The starting design is a 114-residue nanobody set against a mostly helical surface of its target, a bacterial NIF system FeS cluster assembly NifU C-terminal domain-containing protein.

Target sequence: MKPVMSEKAQLVAEDVAPEDREIADQIKDLLETRVRPAVAGDGGDIIFRGFRDGVVTLKMQGSCAGCPSSTATLKHGIENLLKHYIPEVQSVTQAA

Starting nanobody: QVQLVESGGGLVQVGGSLRLSCVVSGSVSPKMIVGWYRQAPGKRREMVADIDFRGLTMYAGSVKGRFTISRDNAKKTSYLQMNNVKPEDTGVYYCRLWFLSDYWGQGTQVTVSS

Computed backbone of the complex, before any changes:
């Protein structure tokens, strides 16, 4: 396990087409306001990695990354949340 | 074992007010989002408002400024205060507890009369 909460999310290159930047910003805002606080209390984090062709790519870290069933449940919850608010989102996938 | 029970629905005149309640029984994560949704006849179920564990709220544009969502964690209850109601607010109102799991109440009818 990586014990260090880091600012890497701010430094990681994002896979987003220029024409989709506004949509990606909406995605990141929802992740920042509704998801990251919910997982931080359990020692987890998520990092936005990209948005392309309706697919949001996330990296899950800390407690969020270690258990496939917990990770799958969180991914599904995030997918439902994003699709609920952002019609352009089709699915969420986890980065390796 | 998780149940959501709405109450407070009924008939209300245009411009009036009504408060809906949703009581949660059973054990659920405190991290869940509480939401209120509605379905008018012939329309899809739509989001009205939701509130997360920190109290951060979101509202549909059609109700912003008129409706207020709140929660009382000690009573495991959420509220939807509906002010200045319009005929368009008529429908069945459902509470939802969602994010990591997904639970719905059975709904309560709200009818706005002119």
């Amino acid at each position: 396990m990586k014990p260090v909460m880091s600012e890497k999310a701010q430094l990681v290159a994002e896979d987003v087409a220029p024409e989709d930047r506004e949509i990606a910003d909406q995605i990141k805002d929802l992740l920042e306001t509704r998801v990251r606080p919910a997982v931080a209390g359990d020692g987890g984090d998520i990092i936005f990695r990209g948005f392309r062709d309706g697919v949001v790519t996330l990296k899950m870290q800390g407690s969020c990354a270690g258990c496939p069933s917990s990770t799958a449940t969180l991914k599904h919850g995030i997918e439902n949340l994003l699709k609920h608010y952002i019609p352009e989102v089709q699915s969420v996938t986890q980065a390796a | 074992q998780v149940q959501l029970v709405e109450s407070g629905g009924g008939l209300v005149q245009v411009g009036g007010s009504l408060r809906l309640s949703c009581v949660v029984s059973g054990s659920v994560s405190p991290k869940m989002i509480v939401g209120w949704y509605r379905q008018a006849p012939g329309k899809r179920r739509e989001m009205v408002a939701d509130i997360d564990f920190r109290g951060l709220t979101m509202y549909a544009g059609s109700v912003k400024g008129r409706f207020t969502i709140s929660r009382d964690n000690a009573k495991k209850t959420s509220y939807l205060q509906m002010n200045n109601v319009k005929p368009e607010d008529t429908g069945v109102y459902y509470c939802r507890l969602w994010f990591l799991s997904d639970y719905w109440g059975q709904g309560t009818q709200v009818t706005v009369s002119s």

Residues are numbered sequentially along each chain, not by an antibody scheme. In the binder's CDR2, D50 and D52 form salt bridges with target R34, while F53 rests on target P37 and A38. In CDR3, W98, F99 and L100 cover a largely hydrophobic patch around target L74, I78 and L81. K31 in CDR1 reaches target A38 and D42, and framework residues Y37 and M47 lie against target H84.

None of these binders has been made or tested; all structures and binding effects are predictions. Every replacement is in the binder, and each variant is built on and compared with the current lead, the best design so far.

True or false: L56W strengthens binding to the target? False; predicted binding is essentially unchanged. L56 in CDR2 makes a backbone hydrogen bond to target R34. Tryptophan loses that bond but lies against target T33 and R34, so the trade appears even. The starting design remains the current lead.

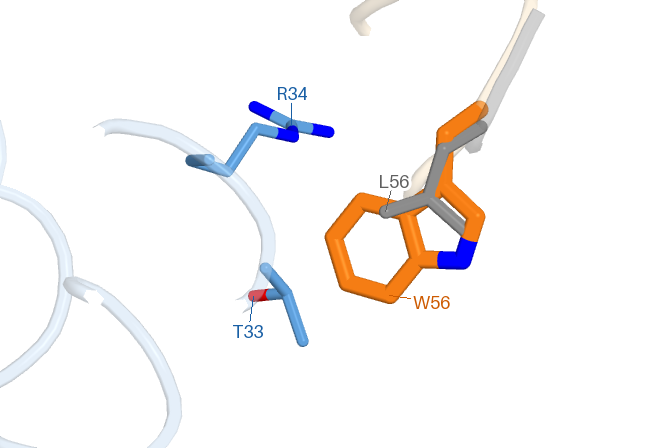
L56W beside target T33 and R34, with the old side chain gray, the new one orange and target residues blue. Throughout, dashed lines are the polar contacts of just the one model drawn; a bond that most other predictions lack is treated as absent in the text.

If we make F53L and F99I together, do we lose affinity? Yes, predicted affinity falls sharply. F53 covers target P37 and A38, and F99 fits among target V35, G77, I78 and L81. With both rings gone, the binder has no reliable placement. Smaller side chains may cover these surfaces poorly, but neither replacement can be blamed alone.

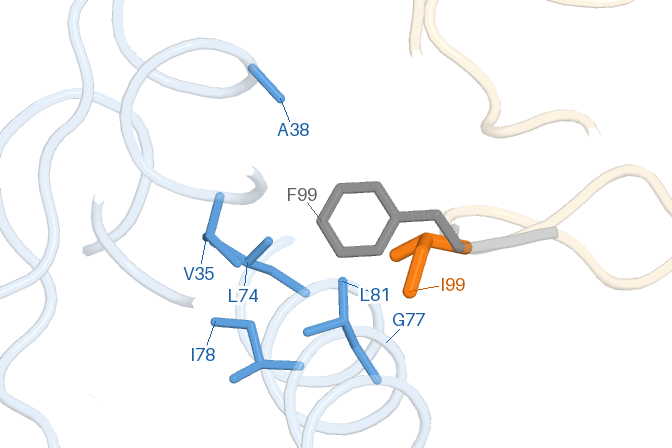
F99I laid onto the earlier design's pose, with target V35, A38, L74, G77, I78 and L81.

Does the K31D variant gain or lose affinity for the target? It is predicted to lose affinity. K31 touches target A38, hydrogen-bonds to its backbone and forms a salt bridge with target D42. The aspartate variant cannot be placed with confidence, plausibly because it brings a negative charge toward another.

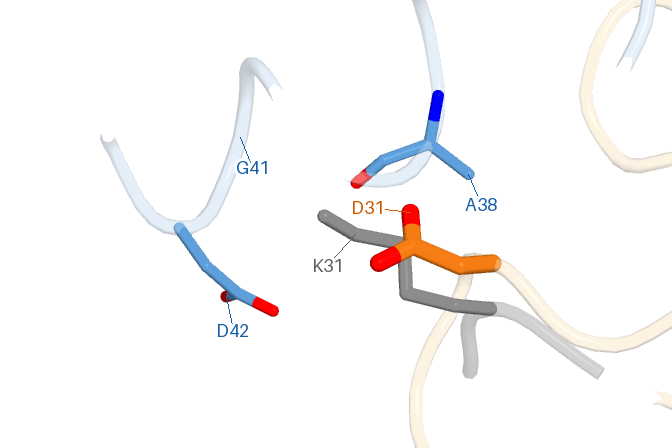
K31D with target A38, G41 and D42.

True or false: I33M with F99L strengthens binding? False; computed binding stays about level. Binder position 33 remains peripheral, grazing target R34 and Y85 instead of R34 and L81. L99 keeps only target V35 of the phenylalanine's partners. Binder K31 also loses its hydrogen bond and salt bridge, and binder Y37 leaves target H84. The contacts do not explain why these losses cost so little, and the pair is not kept.

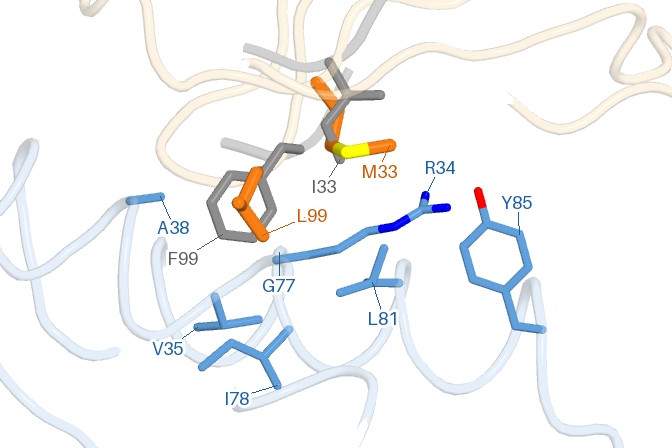
F99L and I33M with target R34, V35, A38, G77, I78, L81 and Y85.

If we make I33E, does affinity drop? Yes, a large drop is predicted. I33 in CDR1 only brushes target R34 and L81, yet glutamate leaves the binding position uncertain. Since methionine is tolerated in the previous pair, the trouble may be a charge in a spot suited to a nonpolar side chain.

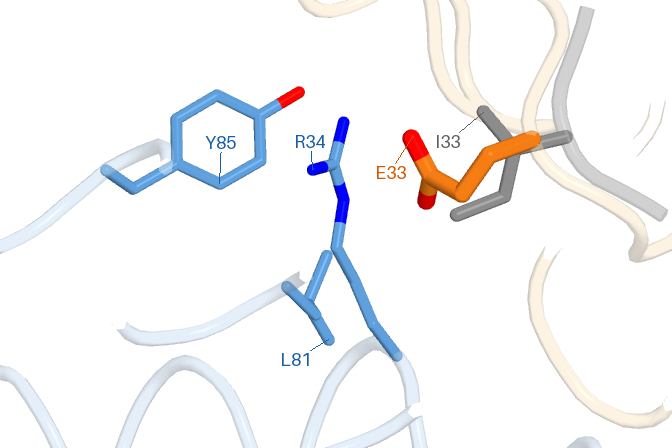
I33E with target R34, L81 and Y85.

Tell me, does the T57V variant gain or lose affinity? Neither; modelled affinity is about the same. Threonine and valine have similar shapes, and both just skim target R34 from CDR2. The hydroxyl seems to contribute little, and the current lead stands.

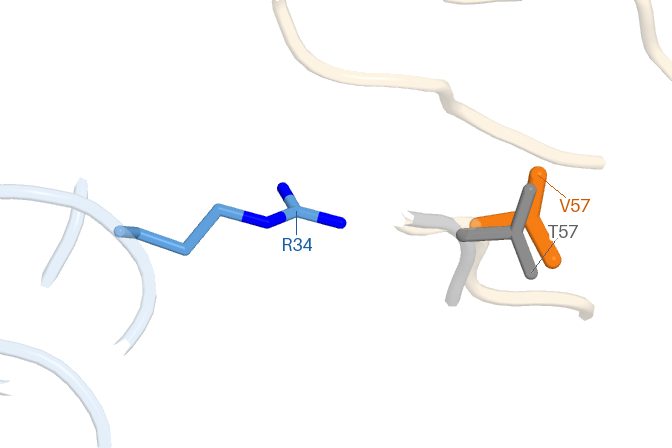
T57V next to target R34.

True or false: S29D with M32L strengthens binding? True, predicted binding improves. Neither CDR1 position holds a steady contact with the target, before or after. Elsewhere, binder F99 picks up target A38, while binder K31 loses its hydrogen bond to target A38 and its salt bridge to target D42. These shifts do not clearly explain the gain, which may come from a change in loop shape. Both replacements enter the current lead, with the credit undivided.

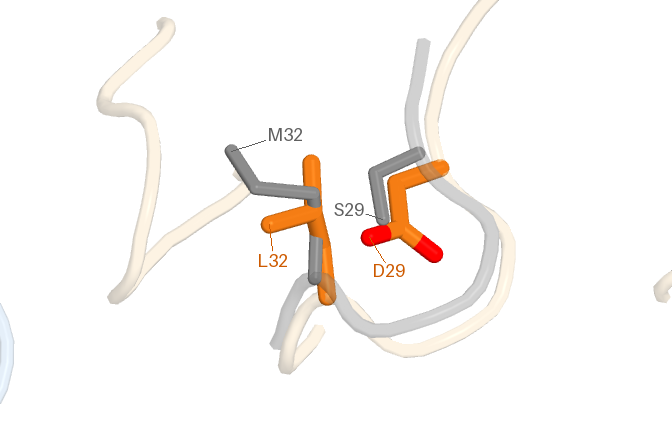
S29D and M32L, with no target residue close enough to be drawn.

If we make K31Y and L100N, do we lose affinity? Yes, the predicted loss is large. In the current lead, K31 leans on target A38 and L100 on target L74, but the variant finds no dependable pose. A bulky ring in CDR1 or a polar amide facing leucine could be responsible; the pair does not tell us which.

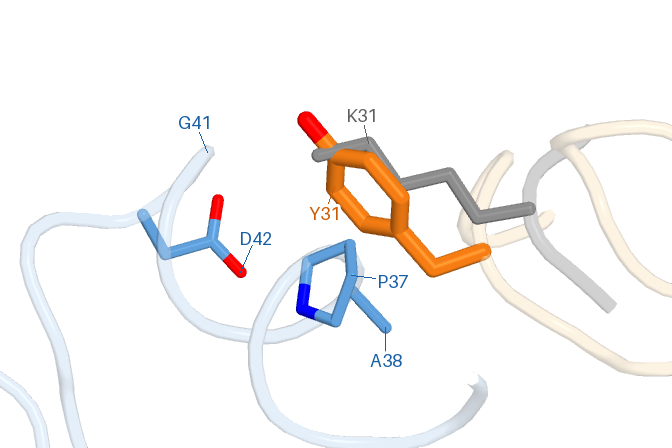
K31Y with target P37, A38, G41 and D42.

Does the variant with R54L and M58F gain or lose affinity? Neither; computed affinity hardly moves. Leucine keeps the arginine's contact with target P37 but drops its hydrogen bond to the target T33 backbone. F58 adds target L30 to the methionine's partners, target R34 and Y85, while binder Y37 loses its contact with target H84. Gains and losses may cancel, and neither replacement is carried forward.

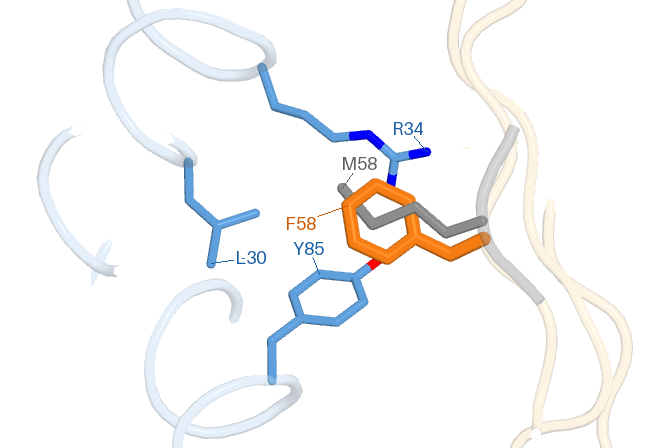
M58F with target L30, R34 and Y85.

True or false: K31D strengthens binding now that the current lead carries D29 and L32? False; predicted binding gets much weaker. Here K31 only rests against target A38, yet aspartate again leaves the pose unresolved. A broken salt bridge therefore cannot be the whole explanation. Negative charge near target D42 may be unfavorable in itself.

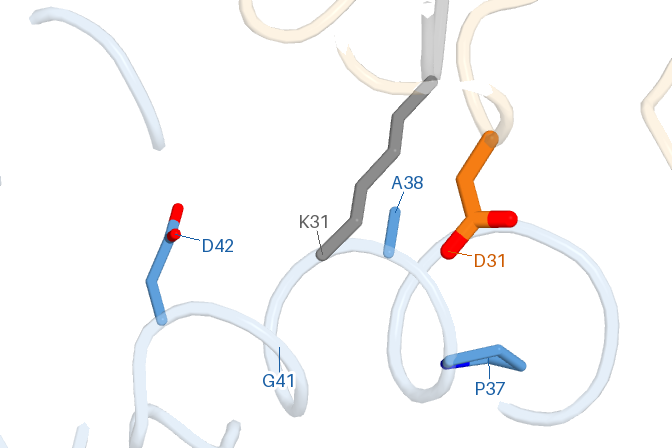
K31D with target P37, A38, G41 and D42.

If we make M58V, do we lose affinity? No, affinity is expected to hold. The shorter valine gives up target R34 but still meets target Y85. Together with the earlier phenylalanine variant, this suggests that the position accepts nonpolar side chains of several sizes. The current lead keeps M58.

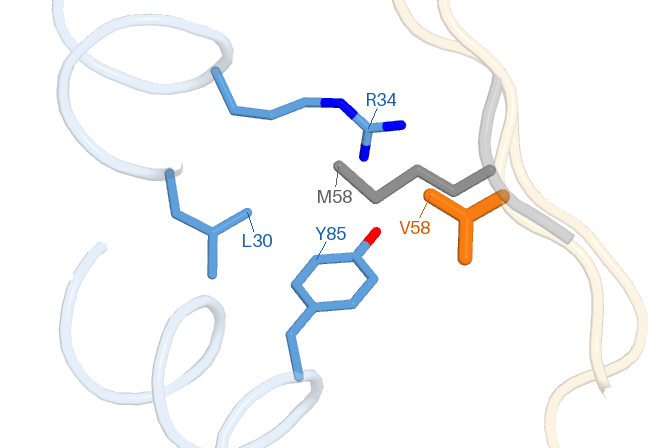
M58V with target L30, R34 and Y85.

Tell me, does the variant with I33V and R96L gain or lose affinity? It loses a great deal in the prediction. I33 grazes target R34 and L81, and R96 in CDR3 grazes target H84; with both replaced, no trustworthy pose emerges. Such light contacts do not explain the loss. Either residue might help support the binding loops.

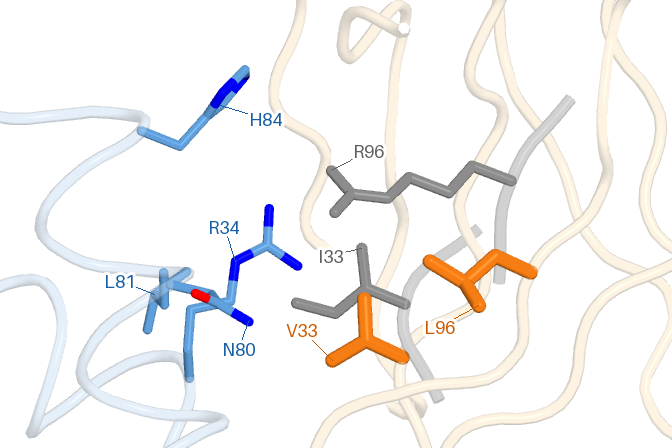
I33V and R96L with target R34, N80, L81 and H84.

True or false: F99W strengthens binding? True, modelled binding improves. Tryptophan retains the phenylalanine's contacts with target V35, A38, G77, I78 and L81 and extends to target L74. Binder L100 gains target T73, and binder K31 recovers its hydrogen bond to target A38 and salt bridge to target D42. The larger ring probably fills the hydrophobic space between the helices more completely. W99 joins the current lead.

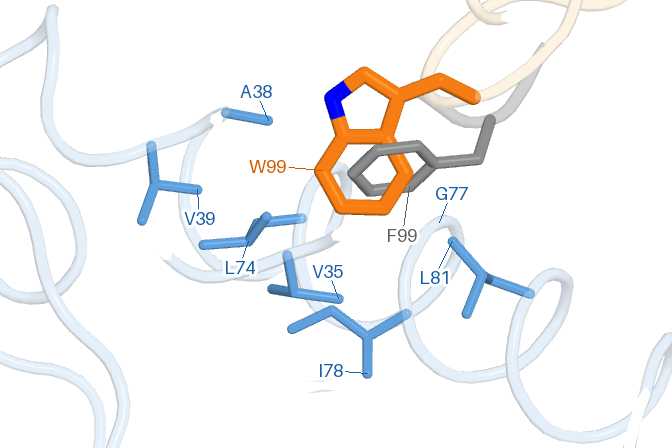
F99W among target V35, A38, V39, L74, G77, I78 and L81.

If we make D102K, does affinity drop? Yes, predicted affinity falls steeply. D102 in CDR3 has no lasting contact with the target, and lysine merely brushes target N80. That does not account for the result, though reversing the charge might disturb the loop that carries W99.

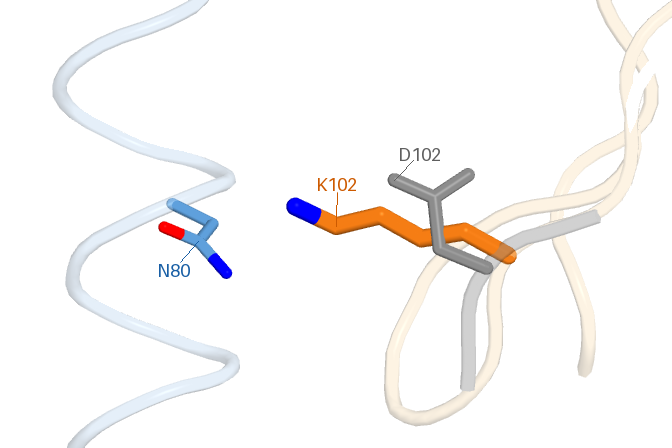
D102K near target N80.

Does the L100Y variant gain or lose affinity? It is predicted to lose heavily. Tyrosine touches the same target residues as leucine, T73 and L74, so the contacts offer no explanation. Its rigid ring and hydroxyl may fit this end of the patch less well than a compact nonpolar side chain.

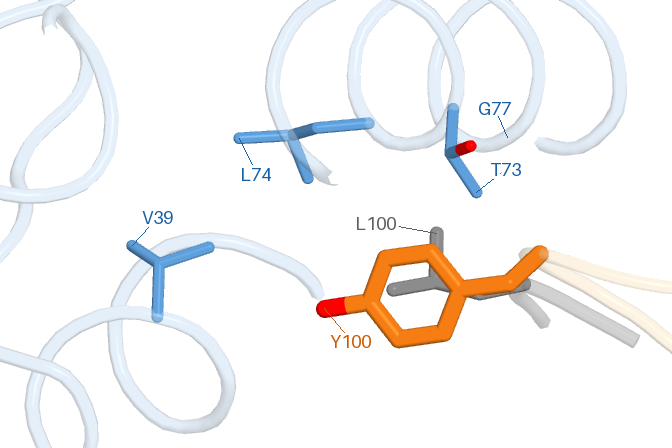
L100Y with target V39, T73, L74 and G77.

True or false: R54I strengthens binding? False; computed binding gets weaker. Isoleucine stays against target P37 but cannot replace the arginine's hydrogen bond to the target T33 backbone. That loss is a plausible cause. Leucine loses the same bond without an overall penalty, but it comes with M58F, which may compensate, and it branches differently.

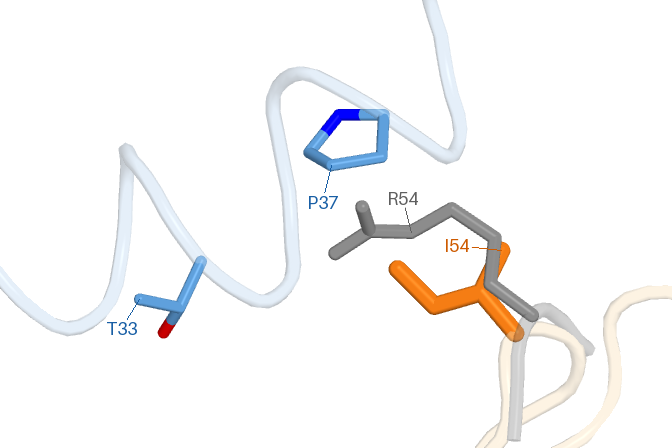
R54I with target T33 and P37.

If we make R54Q, do we lose affinity? No, we are predicted to gain it. Glutamine preserves both the hydrogen bond to the target T33 backbone and the contact with target P37, although binder Y37 no longer packs against target H84. The contacts alone do not explain the gain. One possibility is that a neutral hydrogen-bond donor sits more comfortably than a positive charge near target R34. Q54 enters the current lead.

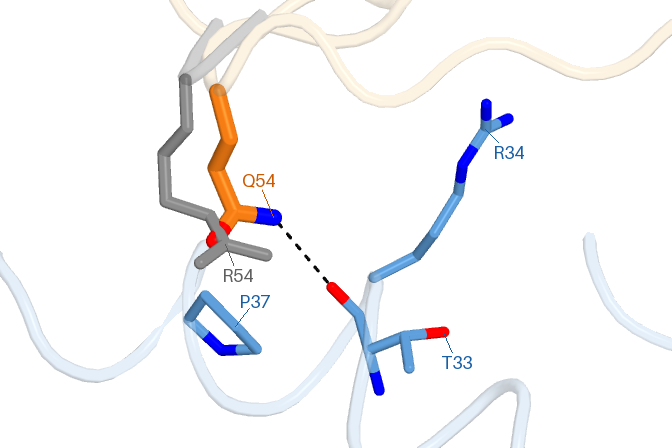
R54Q with target T33, R34 and P37.

Tell me, does the variant with D50G and T57G gain or lose affinity? It suffers a large predicted loss. D50 forms a salt bridge with target R34 and a hydrogen bond with target Y85, whereas T57 only skims target R34. The variant has no convincing pose. Losing the aspartate is the likelier cause, but two glycines could also loosen CDR2, and the effects are not separated.

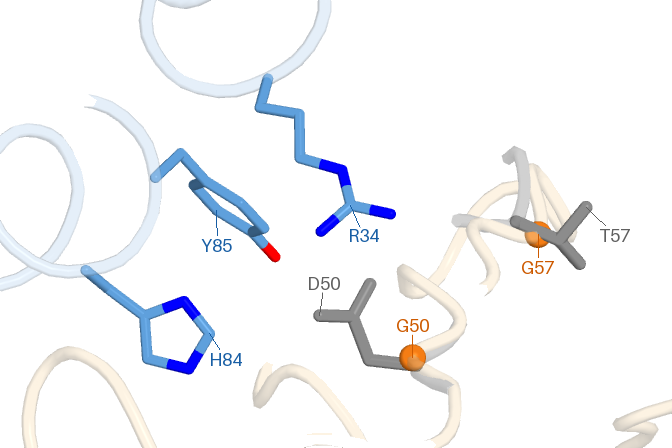
D50G and T57G laid onto the earlier design's pose, with target R34, H84 and Y85.

True or false: D52Q strengthens binding? False; predicted binding becomes far weaker. Glutamine still lies against target R34 but loses the aspartate's salt bridge. It hydrogen-bonds to the target T33 backbone, while binder Q54 loses both that bond and its contact with target P37. Binder M58 gains target L30, evidently too little to compensate. The site seems to need the short, charged aspartate.

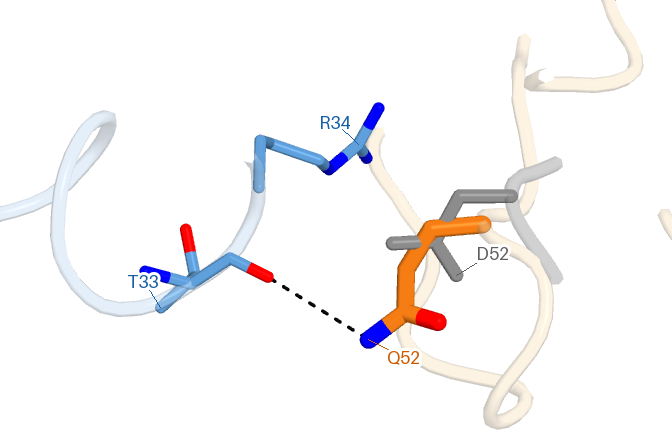
D52Q with target T33 and R34.

The best design overall carries S29D, M32L, R54Q and F99W. It is predicted to bind far better than the starting nanobody, with a confidently modelled interface in which binder Y37 hydrogen-bonds to target H84.

Final nanobody: QVQLVESGGGLVQVGGSLRLSCVVSGSVDPKLIVGWYRQAPGKRREMVADIDFQGLTMYAGSVKGRFTISRDNAKKTSYLQMNNVKPEDTGVYYCRLWWLSDYWGQGTQVTVSS

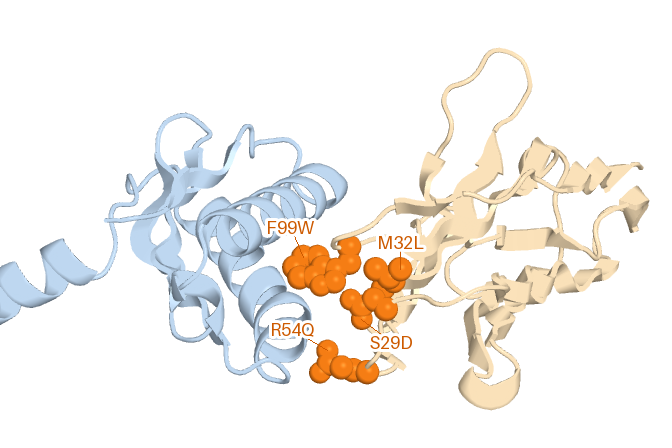
The whole final complex, with the target pale blue, the binder pale orange and the side chains that differ from the start as orange spheres.

For this target, the predictions favor a hydrophobic CDR3 paired with an acidic grip from CDR2. Tryptophan at binder position 99 is the best side chain tried for the space between target V35, A38, L74, G77, I78 and L81. Beside it, W98 covers target L81, H84 and Y85, and position 100 prefers leucine to tyrosine. Binder D50 and D52 hold target R34, F53 covers target P37 and A38, and position 54 does best with a neutral donor, glutamine, for the target T33 backbone. Lysine suits binder position 31, near target D42, and D29 with L32 helps as a pair.

Binder positions 56, 57 and 58 tolerate the nonpolar replacements tried, with no clear gain. The predictions argue against acidic residues at binder positions 31 and 33, lysine at 102, isoleucine at 54 and removing the aspartates that face target R34. They also call for care with binder I33, R96 and D102, where variants fare badly even though these residues have little or no contact with the target.